Target, a DUF2383 domain-containing protein from Caldanaerobius: MQKLTPQELMYSCLNKAEEQEMVLKDKCNKYARRIGDPVIAGILNECSKMADDHIYDIKQKKKSINIPSLIKTNMSLDTLDLMQDLVKEMTKLQTFYNDQMILITNPDIRGLLTKLRDEVMKAISMLQQRIEAMESKPTEINKVFSTREGL

Starting design, a 63-residue minibinder: MSERMSFLELLEVALDYLEGGRLNEINLDWFADRAEDIREDGKPELYNVFMNFVDKAREKLNA

Folding the sequences together gives this model.
């Protein structure tokens, strides 16, 4: 099992805190609607408002958590499979945008479709570059030496 | 603080994590949460493709 980074641990803790505040808010709202005493109902509504404020603060803090850039240390066959699947899905999306541009004549909408397709093409280019880098690794040299020795 | 991430920025970070062997359930949840920025940018098809990647990565973690 992989250890969590400090950022992942903080994110996990904030997720748990947010869930607990949402449960508290829901209970306060449900009990406030059922209670007959208006003073007690008012207190429950204030607690619900406090939970809302906490949820907002937690969500803002979650947005401030950035995962650090990783230096690539390992490649795997699962990595290649996921990247190849992404290329396939991006290619389908590129085709979808091209097909929509055939149907749409409005220049503003065609401009948007072109921008979206261009973004997909950039994603495909980035993926293909990474796949090519993975297929060019020196691991093949080691396999060649091993095969020669086995012969 | 944190700024809104474009699709390409998010994809690049996710690919770095994938290539580094660092994907786990917690950071996949983070990627899923950040993917809402793509949908809020009016790019639901790109959002769907990214979420398909997240779902498939989660399946491989559980295999």
């Amino acid at each position: 099992m992989q250890k969590l980074t400090p950022q992942e641990l903080m994110y996990s803790c904030l997720n748990k805190a947010e869930e607990q505040e949402m449960v508290l808010k829901d209970k306060c709202n449900k009990y406030a609607r059922r209670i007959g005493d208006p003073v007690i109902a008012g207190i429950l509504n204030e607690c619900s408002k406090m939970a809302d404020d906490h949820i907002y603060d937690i969500k803002q803090k979650k947005k401030s958590i950035n995962i650090p850039s990783l230096i690539k240390t390992n490649m795997s066959l699962d990595t290649l499979d996921l990247m190849q699947d992404l290329v396939k899905e991006m290619t389908k999306l590129q085709t979808f945008y091209n097909d929509q541009m055939i149907l749409i004549t409005n220049p503003d909408i065609r401009g948007l479709l072109t921008k979206l397709r261009d973004e997909v093409m950039k994603a495909i280019s980035m993926l293909q570059q990474r796949i090519e880098a993975m297929e060019s690794k020196p691991t093949e040299i080691n396999k060649v030496f091993s095969t020669r020795e086995g012969l | 603080m944190s700024e809104r991430m474009s699709f390409l920025e998010l994809l690049e970070v996710a690919l770095d994590y994938l290539e580094g062997g660092r994907l786990n359930e917690i950071n996949l949840d983070w990627f899923a949460d950040r993917a809402e920025d793509i949908r809020e940018d009016g790019k639901p098809e790109l959002y769907n493709v990214f979420m398909n990647f997240v779902d498939k990565a989660r399946e491989k973690l559980n295999a």

The site was mostly helical. The binder's first helix lay against target Met83, Ala123, Met126 and Arg130, and its second against Glu8, Tyr11 and the loop around Ile67. Its third ran along the target from Asp78 to Leu93. All structures and binding effects described here were computed, not measured. Each swap altered a binder residue in the working design, the best one up to that point.

## Round 1: Leu46Phe

Leu46Phe was predicted to tighten the binder's hold on the target. In helix 3, leucine had touched target Leu93 and Glu119. Phenylalanine kept these and also reached Tyr97, Leu116 and Val120, suggesting that the ring filled a largely hydrophobic pocket more completely. Although binder Phe7 lost contact with target Glu119 and Ala123, the variant became the working design.

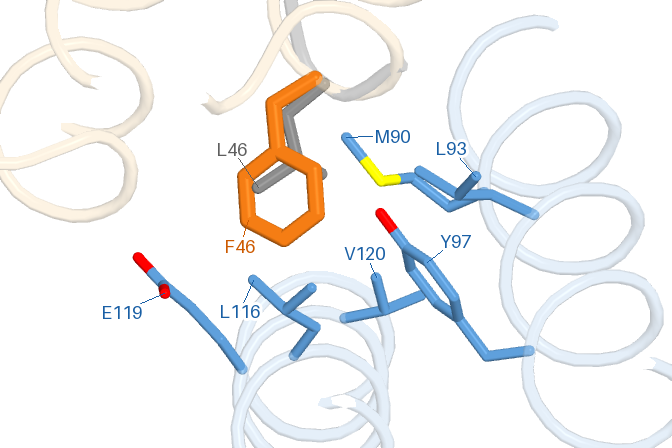
Leu46Phe among target Leu93, Tyr97, Leu116, Glu119 and Val120, with the old side chain gray, the new one orange and target residues blue. In every panel, a dashed line is a polar contact in that particular model; the description keeps to bonds found in a majority of the models.

## Round 2: Asn27Thr + Ala57Ser

The Asn27Thr + Ala57Ser variant was expected to bind better. In helix 2, a hydrogen bond from Asn27 to target Glu8 gave way to simple packing by threonine. Position 57 in helix 3 only grazed target Leu82 with either side chain, while binder Lys60 gained a salt bridge to target Asp81. Both swaps were carried forward, and neither could be credited alone.

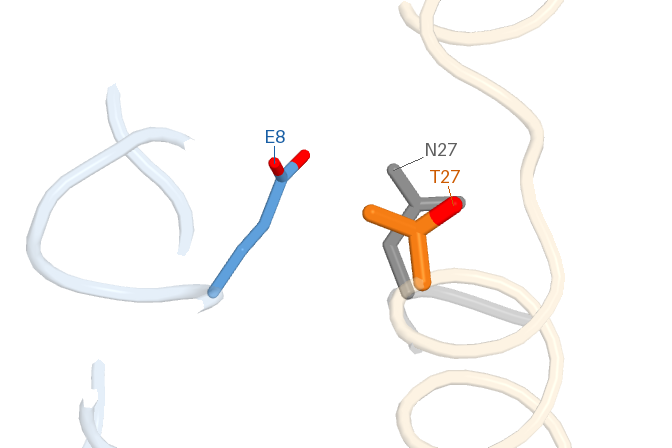
Asn27Thr beside target Glu8.

## Round 3: Met1Ser

The predicted effect of Met1Ser was that binding became neither stronger nor weaker. Neither residue at this end of the chain made lasting contact with the target. The bridge from binder Lys60 to target Asp81 disappeared at no evident cost. Met1 stayed.

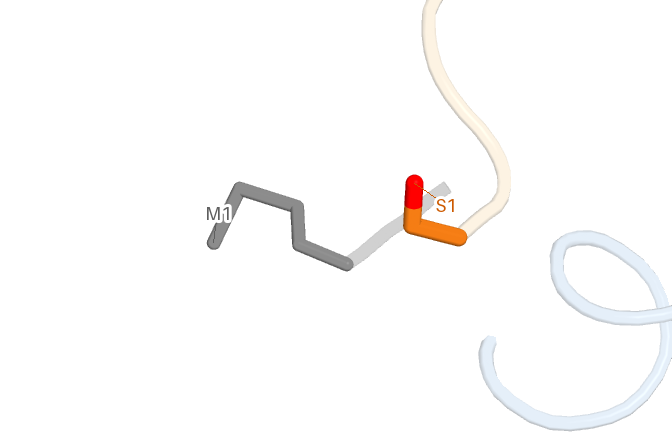
Met1Ser, with the old binder laid onto the new pose and no target residue near enough to draw.

## Round 4: Arg22Glu + Phe53Tyr

Carrying Arg22Glu + Phe53Tyr, the binder was predicted to interact far more weakly than the working design, and no reliable bound structure emerged. Loop residue Arg22 had formed a salt bridge with target Glu8 and hydrogen bonds to Gln2 and the Lys3 backbone. Phe53 in helix 3 had rested on target Leu86. Charge repulsion from Glu8 or a hydroxyl in a nonpolar setting could each have been responsible. Both swaps were dropped.

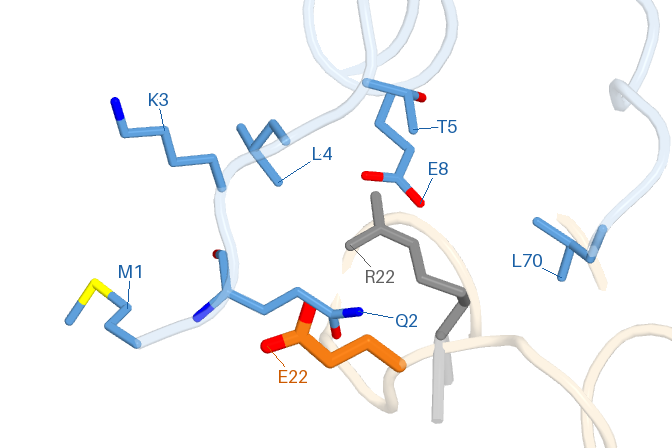
Arg22Glu near target Gln2, Lys3, Glu8 and Leu70, with the variant laid onto the earlier design's pose.

## Round 5: Leu18His

With Leu18His, the modelled hold on the target was much looser. Leu18 in helix 1 had sat against target Thr79, Leu82 and Met83. Histidine lost Met83, and binder Leu15 lost target Leu127. A flat, polar ring probably suited this greasy patch poorly, and leucine was retained.

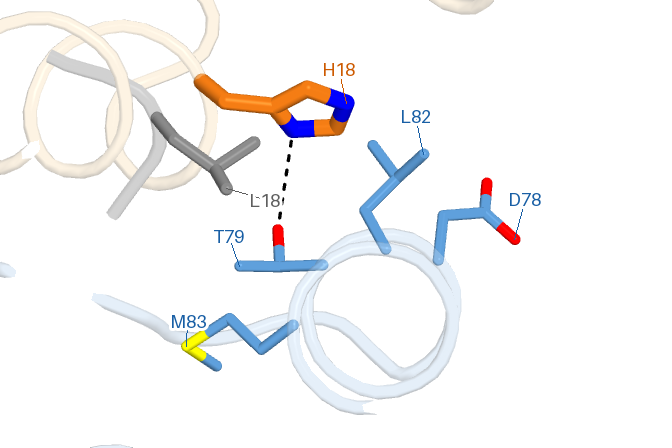
Leu18His with target Thr79, Leu82 and Met83.

## Round 6: Lys56Tyr

The Lys56Tyr variant was computed to be much less able to bind. Lys56 in helix 3 had lain against target Asp85 and formed a salt bridge with it. Tyrosine touched Leu82 instead, and binder Lys60 lost its own contact there. The new packing apparently could not replace the charge pair, so the swap was discarded.

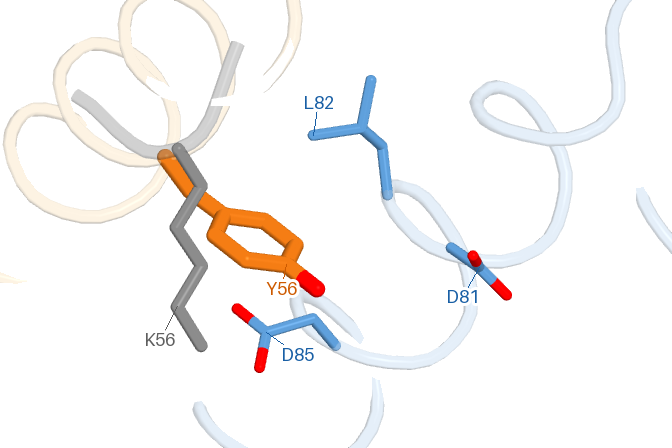
Lys56Tyr near target Asp81, Leu82 and Asp85.

## Round 7: Glu12Trp + Leu18Trp

The predicted result of Glu12Trp + Leu18Trp was far weaker binding, and the complex could not be modelled with confidence. In helix 1, Glu12 had touched target Met126 and paired with Arg130, while Leu18 had covered Thr79, Leu82 and Met83. The bulky rings may have crowded this face, though their effects could not be separated. Neither was kept.

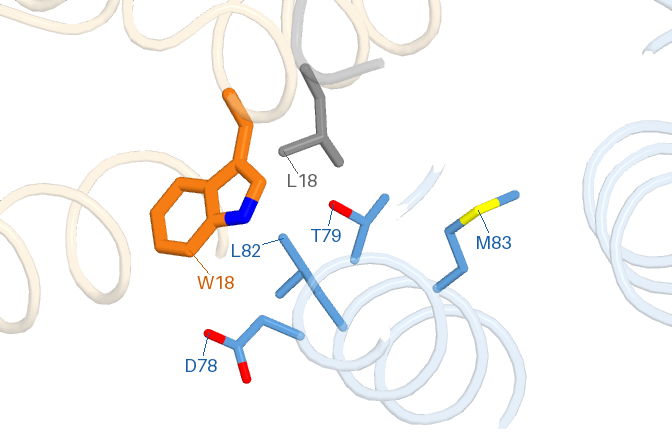
Leu18Trp beside target Asp78, Thr79, Leu82 and Met83.

## Round 8: Glu19Asp

Carrying Glu19Asp, the binder formed a much weaker predicted interaction. Glu19 in helix 1 had lain against target Lys72, Met75 and Met83, with salt bridges to Lys72 and Arg130. The shorter aspartate kept only the Arg130 bridge. It may have held its charge awkwardly close to the interface, so the lost contacts need not have been the cause. Glutamate stayed.

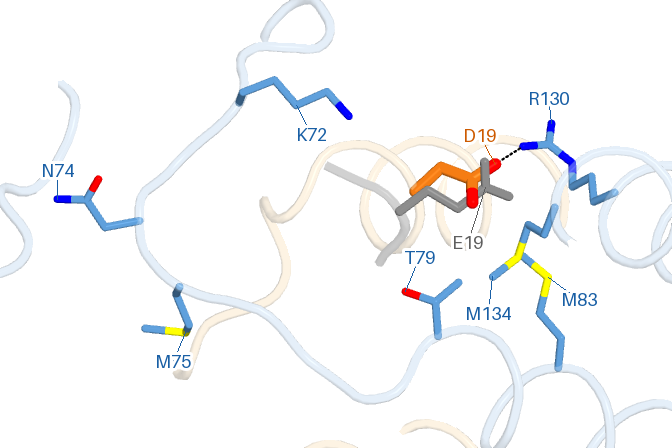
Glu19Asp among target Lys72, Met75, Met83 and Arg130.

## Round 9: Phe53Leu

Phe53Leu was predicted to loosen the binder's grip greatly. Leucine still met target Leu86 from helix 3, but binder Leu18 lost target Leu82 and Met83, and binder Ser2 lost a hydrogen bond to the backbone of target Lys63. The phenyl ring may therefore have supported neighbouring packing beyond its own contact. Phe53 was retained.

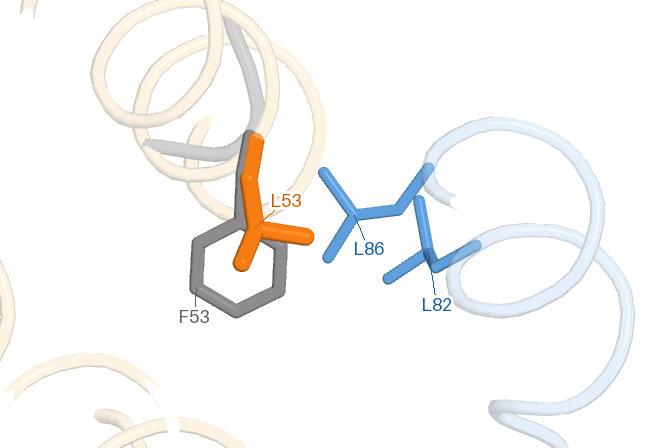
Phe53Leu beside target Leu82 and Leu86.

## Round 10: Glu12Tyr

The Glu12Tyr variant was expected to bind far less well and gave no dependable pose. The swap removed the helix 1 carboxylate that had paired with target Arg130 beside Met126. An aromatic residue here thus seemed enough to do harm without any change at position 18, whether through bulk or loss of charge. It was not adopted.

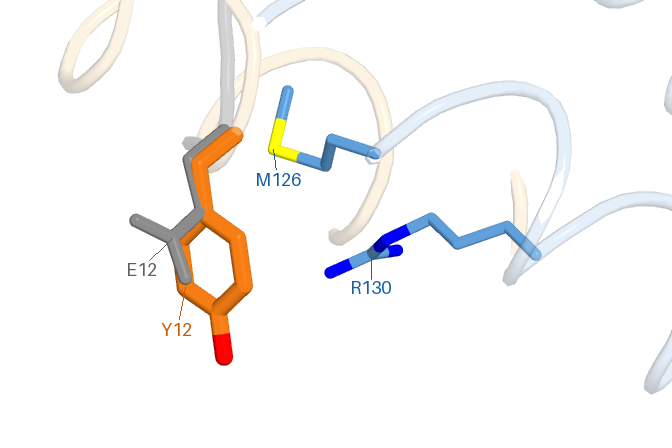
Glu12Tyr near target Met126 and Arg130.

## Round 11: Tyr17Lys

The computed effect of Tyr17Lys was a large drop in binding. Tyr17 in helix 1 had leaned on Ile67 and Leu70 in the target loop. Lysine still touched Ile67 and made hydrogen bonds to the backbone of Ile67 and Pro68, but left Leu70. These bonds seemed a poor substitute for a broad ring on nonpolar side chains, and tyrosine stayed.

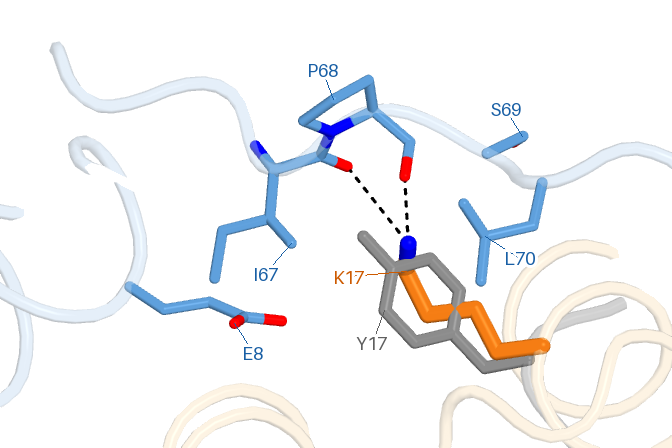
Tyr17Lys against target Ile67, Pro68 and Leu70.

## Round 12: Glu19Ala

With Glu19Ala, the predicted interaction roughly matched that of the working design. Alanine gave up the salt bridges to target Lys72 and Arg130 but touched Met75, and its backbone hydrogen-bonded to Thr73. Binder Glu12 and Asp16 engaged target Lys72 instead, and binder Leu15 reached target Met75, which may have compensated. The charge at position 19 therefore appeared dispensable. With no gain, the swap was not kept.

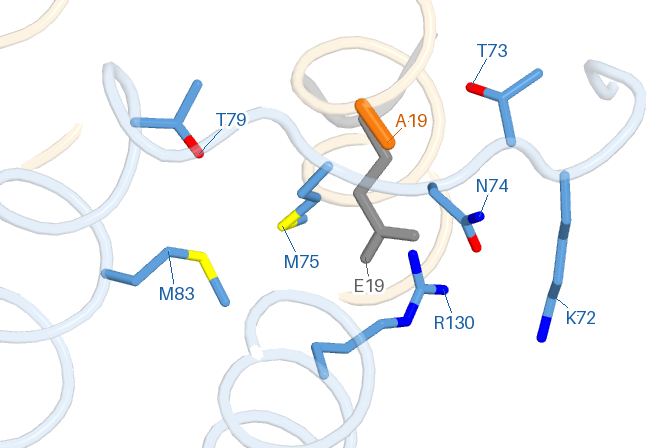
Glu19Ala with target Lys72, Thr73, Met75 and Arg130.

## Round 13: Glu19Gln

Glu19Gln loosened the computed hold on the target. Glutamine touched target Met83 and hydrogen-bonded to Arg130, but lost Lys72 and Met75. Since alanine had been tolerated, loss of charge alone could not explain this. Like aspartate, glutamine may have occupied the space without allowing the compensating contacts seen with alanine. Glu19 remained.

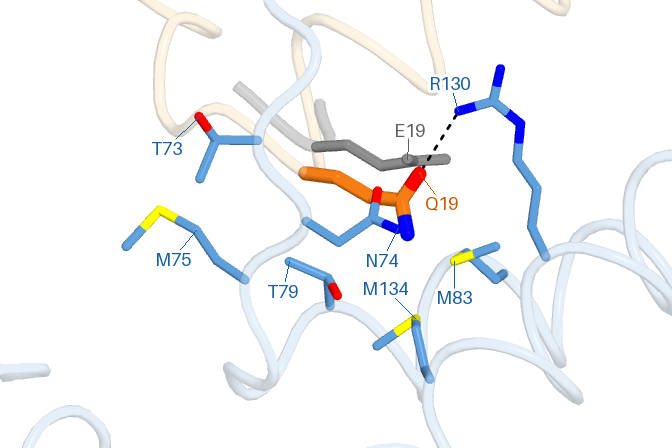
Glu19Gln near target Met75, Met83 and Arg130.

## Round 14: Pro44Ile

The Pro44Ile variant was predicted to be better able to bind. Neither residue, at the start of helix 3, touched the target consistently, so the contacts did not explain the gain. Replacing the rigid proline may have subtly altered how the helix began. This variant became the working design.

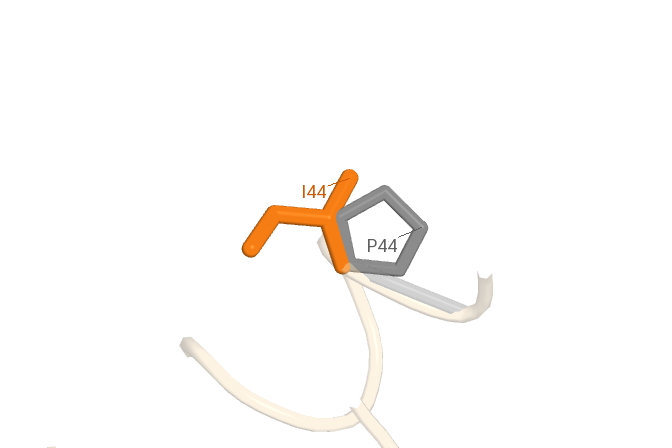
Pro44Ile, with no target residue close enough to be shown.

## Round 15: Phe46Leu

Phe46Leu, which reversed the first swap, was predicted to give weaker binding. Leucine kept target Leu93 but lost Tyr97, Leu116, Glu119 and Val120. Binder Phe7 regained target Glu119 and Ala123, evidently without making up the difference. This supported the inference that the pocket favored the larger ring, and Phe46 was kept.

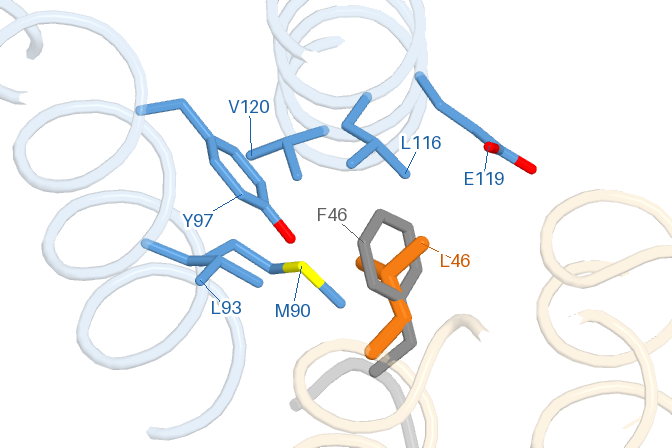
Phe46Leu among target Leu93, Tyr97, Leu116, Glu119 and Val120.

## Round 16: Glu45Ile

Carrying Glu45Ile, the binder made a weaker modelled interaction than the working design. Both side chains touched target Leu93 from helix 3, so the added hydrophobicity brought no new partner. Further along, binder Asn52 moved its hydrogen bond from target Asp85 to Glu89, and binder Lys56 lost its packing on Asp85. A small shift of the helix was a possible cause, and the swap was dropped.

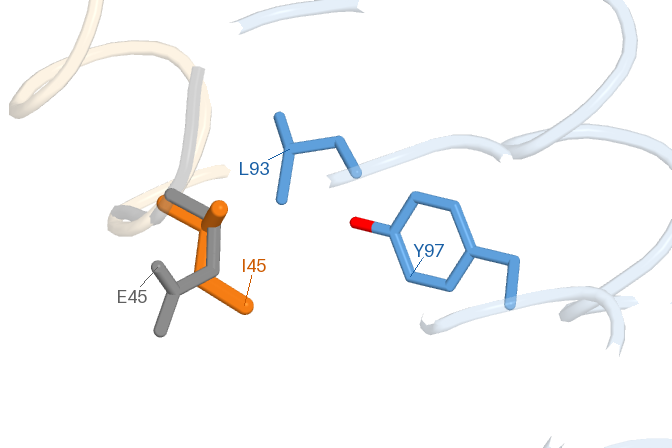
Glu45Ile beside target Leu93 and Tyr97.

## Round 17: Lys56Gly

With Lys56Gly, the predicted hold on the target was much looser. Glycine scarcely reached target Leu82 and could not pair with Asp85, which also lost its hydrogen bond from binder Asn52. Glycine may have destabilized helix 3 as well, but the similar result with tyrosine pointed to the missing salt bridge. Lys56 stayed.

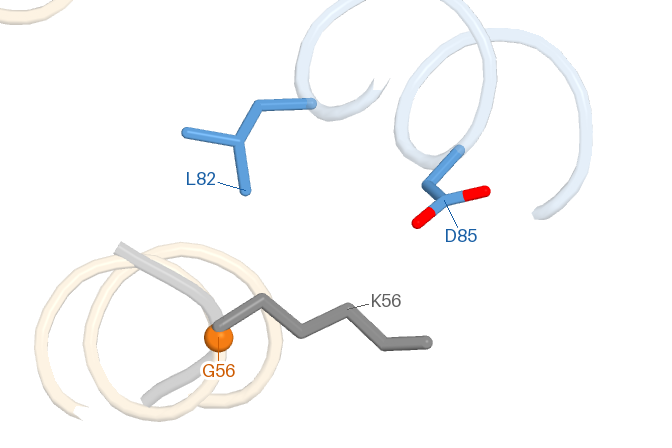
Lys56Gly near target Leu82 and Asp85.

## Round 18: Leu18Asn

The Leu18Asn variant was expected to bind far more poorly. Asparagine left target Thr79, Leu82 and Met83 and turned to Leu77, hydrogen-bonding to its backbone. Binder Leu8, Leu11 and Leu15 each lost contacts along the same helix, although Leu11 gained target Leu127. As with histidine, a polar group seemed ill suited to this patch, and the swap was discarded.

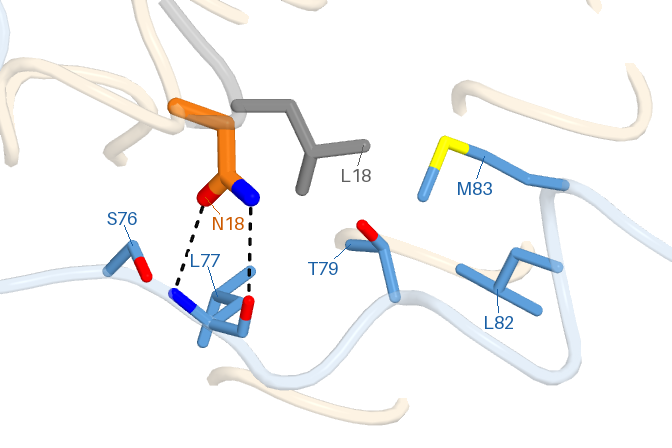
Leu18Asn with target Leu77, Thr79, Leu82 and Met83.

## Round 19: Leu15Val

The predicted consequence of Leu15Val was much weaker binding. From helix 1, Leu15 had spanned target Met83, Met126, Leu127 and Arg130. Valine kept only Met83 and Arg130, and binder Leu18 and Glu19 both lost target Met83. Although hydrophobic, valine was probably too short to bridge the two target helices. Leucine was retained.

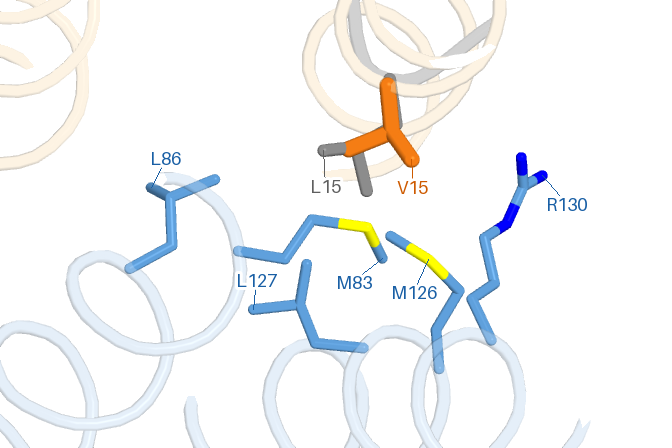
Leu15Val among target Met83, Met126, Leu127 and Arg130.

## The final design

The best design came from round 14 and carried Asn27Thr + Pro44Ile + Leu46Phe + Ala57Ser. It was predicted to bind far better than the starting design, with a confidently modelled interface.

Final sequence: MSERMSFLELLEVALDYLEGGRLNEITLDWFADRAEDIREDGKIEFYNVFMNFVDKSREKLNA

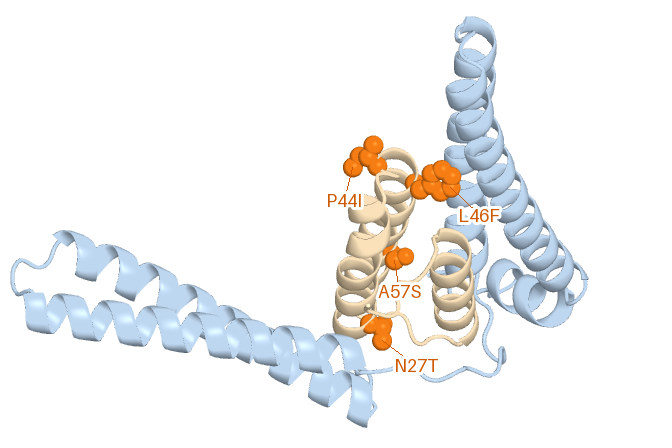
The whole final complex, with the target pale blue, the binder pale orange and side chains that differ from the start as orange spheres.

## What the predictions favored

The predictions favored well-fitted hydrophobic side chains at the center of the interface. Binder position 46 did better with phenylalanine than leucine in the pocket around target Tyr97, Leu116 and Val120. Position 15 needed the reach of leucine toward target Met126 and Leu127, and position 18 preferred leucine on target Leu82 and Met83. Rings were favored at binder Phe53, over target Leu86, and at binder Tyr17, against target Ile67 and Leu70.

Among the charged residues, binder Lys56 opposite target Asp85 had the clearest support. Binder Glu12 near target Met126 and Arg130 also appeared worth keeping, although its salt bridge was absent from the final model. Position 19 accepted glutamate or alanine. Isoleucine at position 44 helped without a direct contact, and Thr27 and Ser57 were supported only as a pair.

The changes to avoid, by these predictions, were polar residues at position 18, smaller side chains at 15, 46 and 53, lysine at 17, aromatics at 12, aspartate or glutamine at 19, isoleucine at 45 and loss of the lysine at 56. New hydrogen bonds at positions 17 and 18 did not make up for lost hydrophobic packing.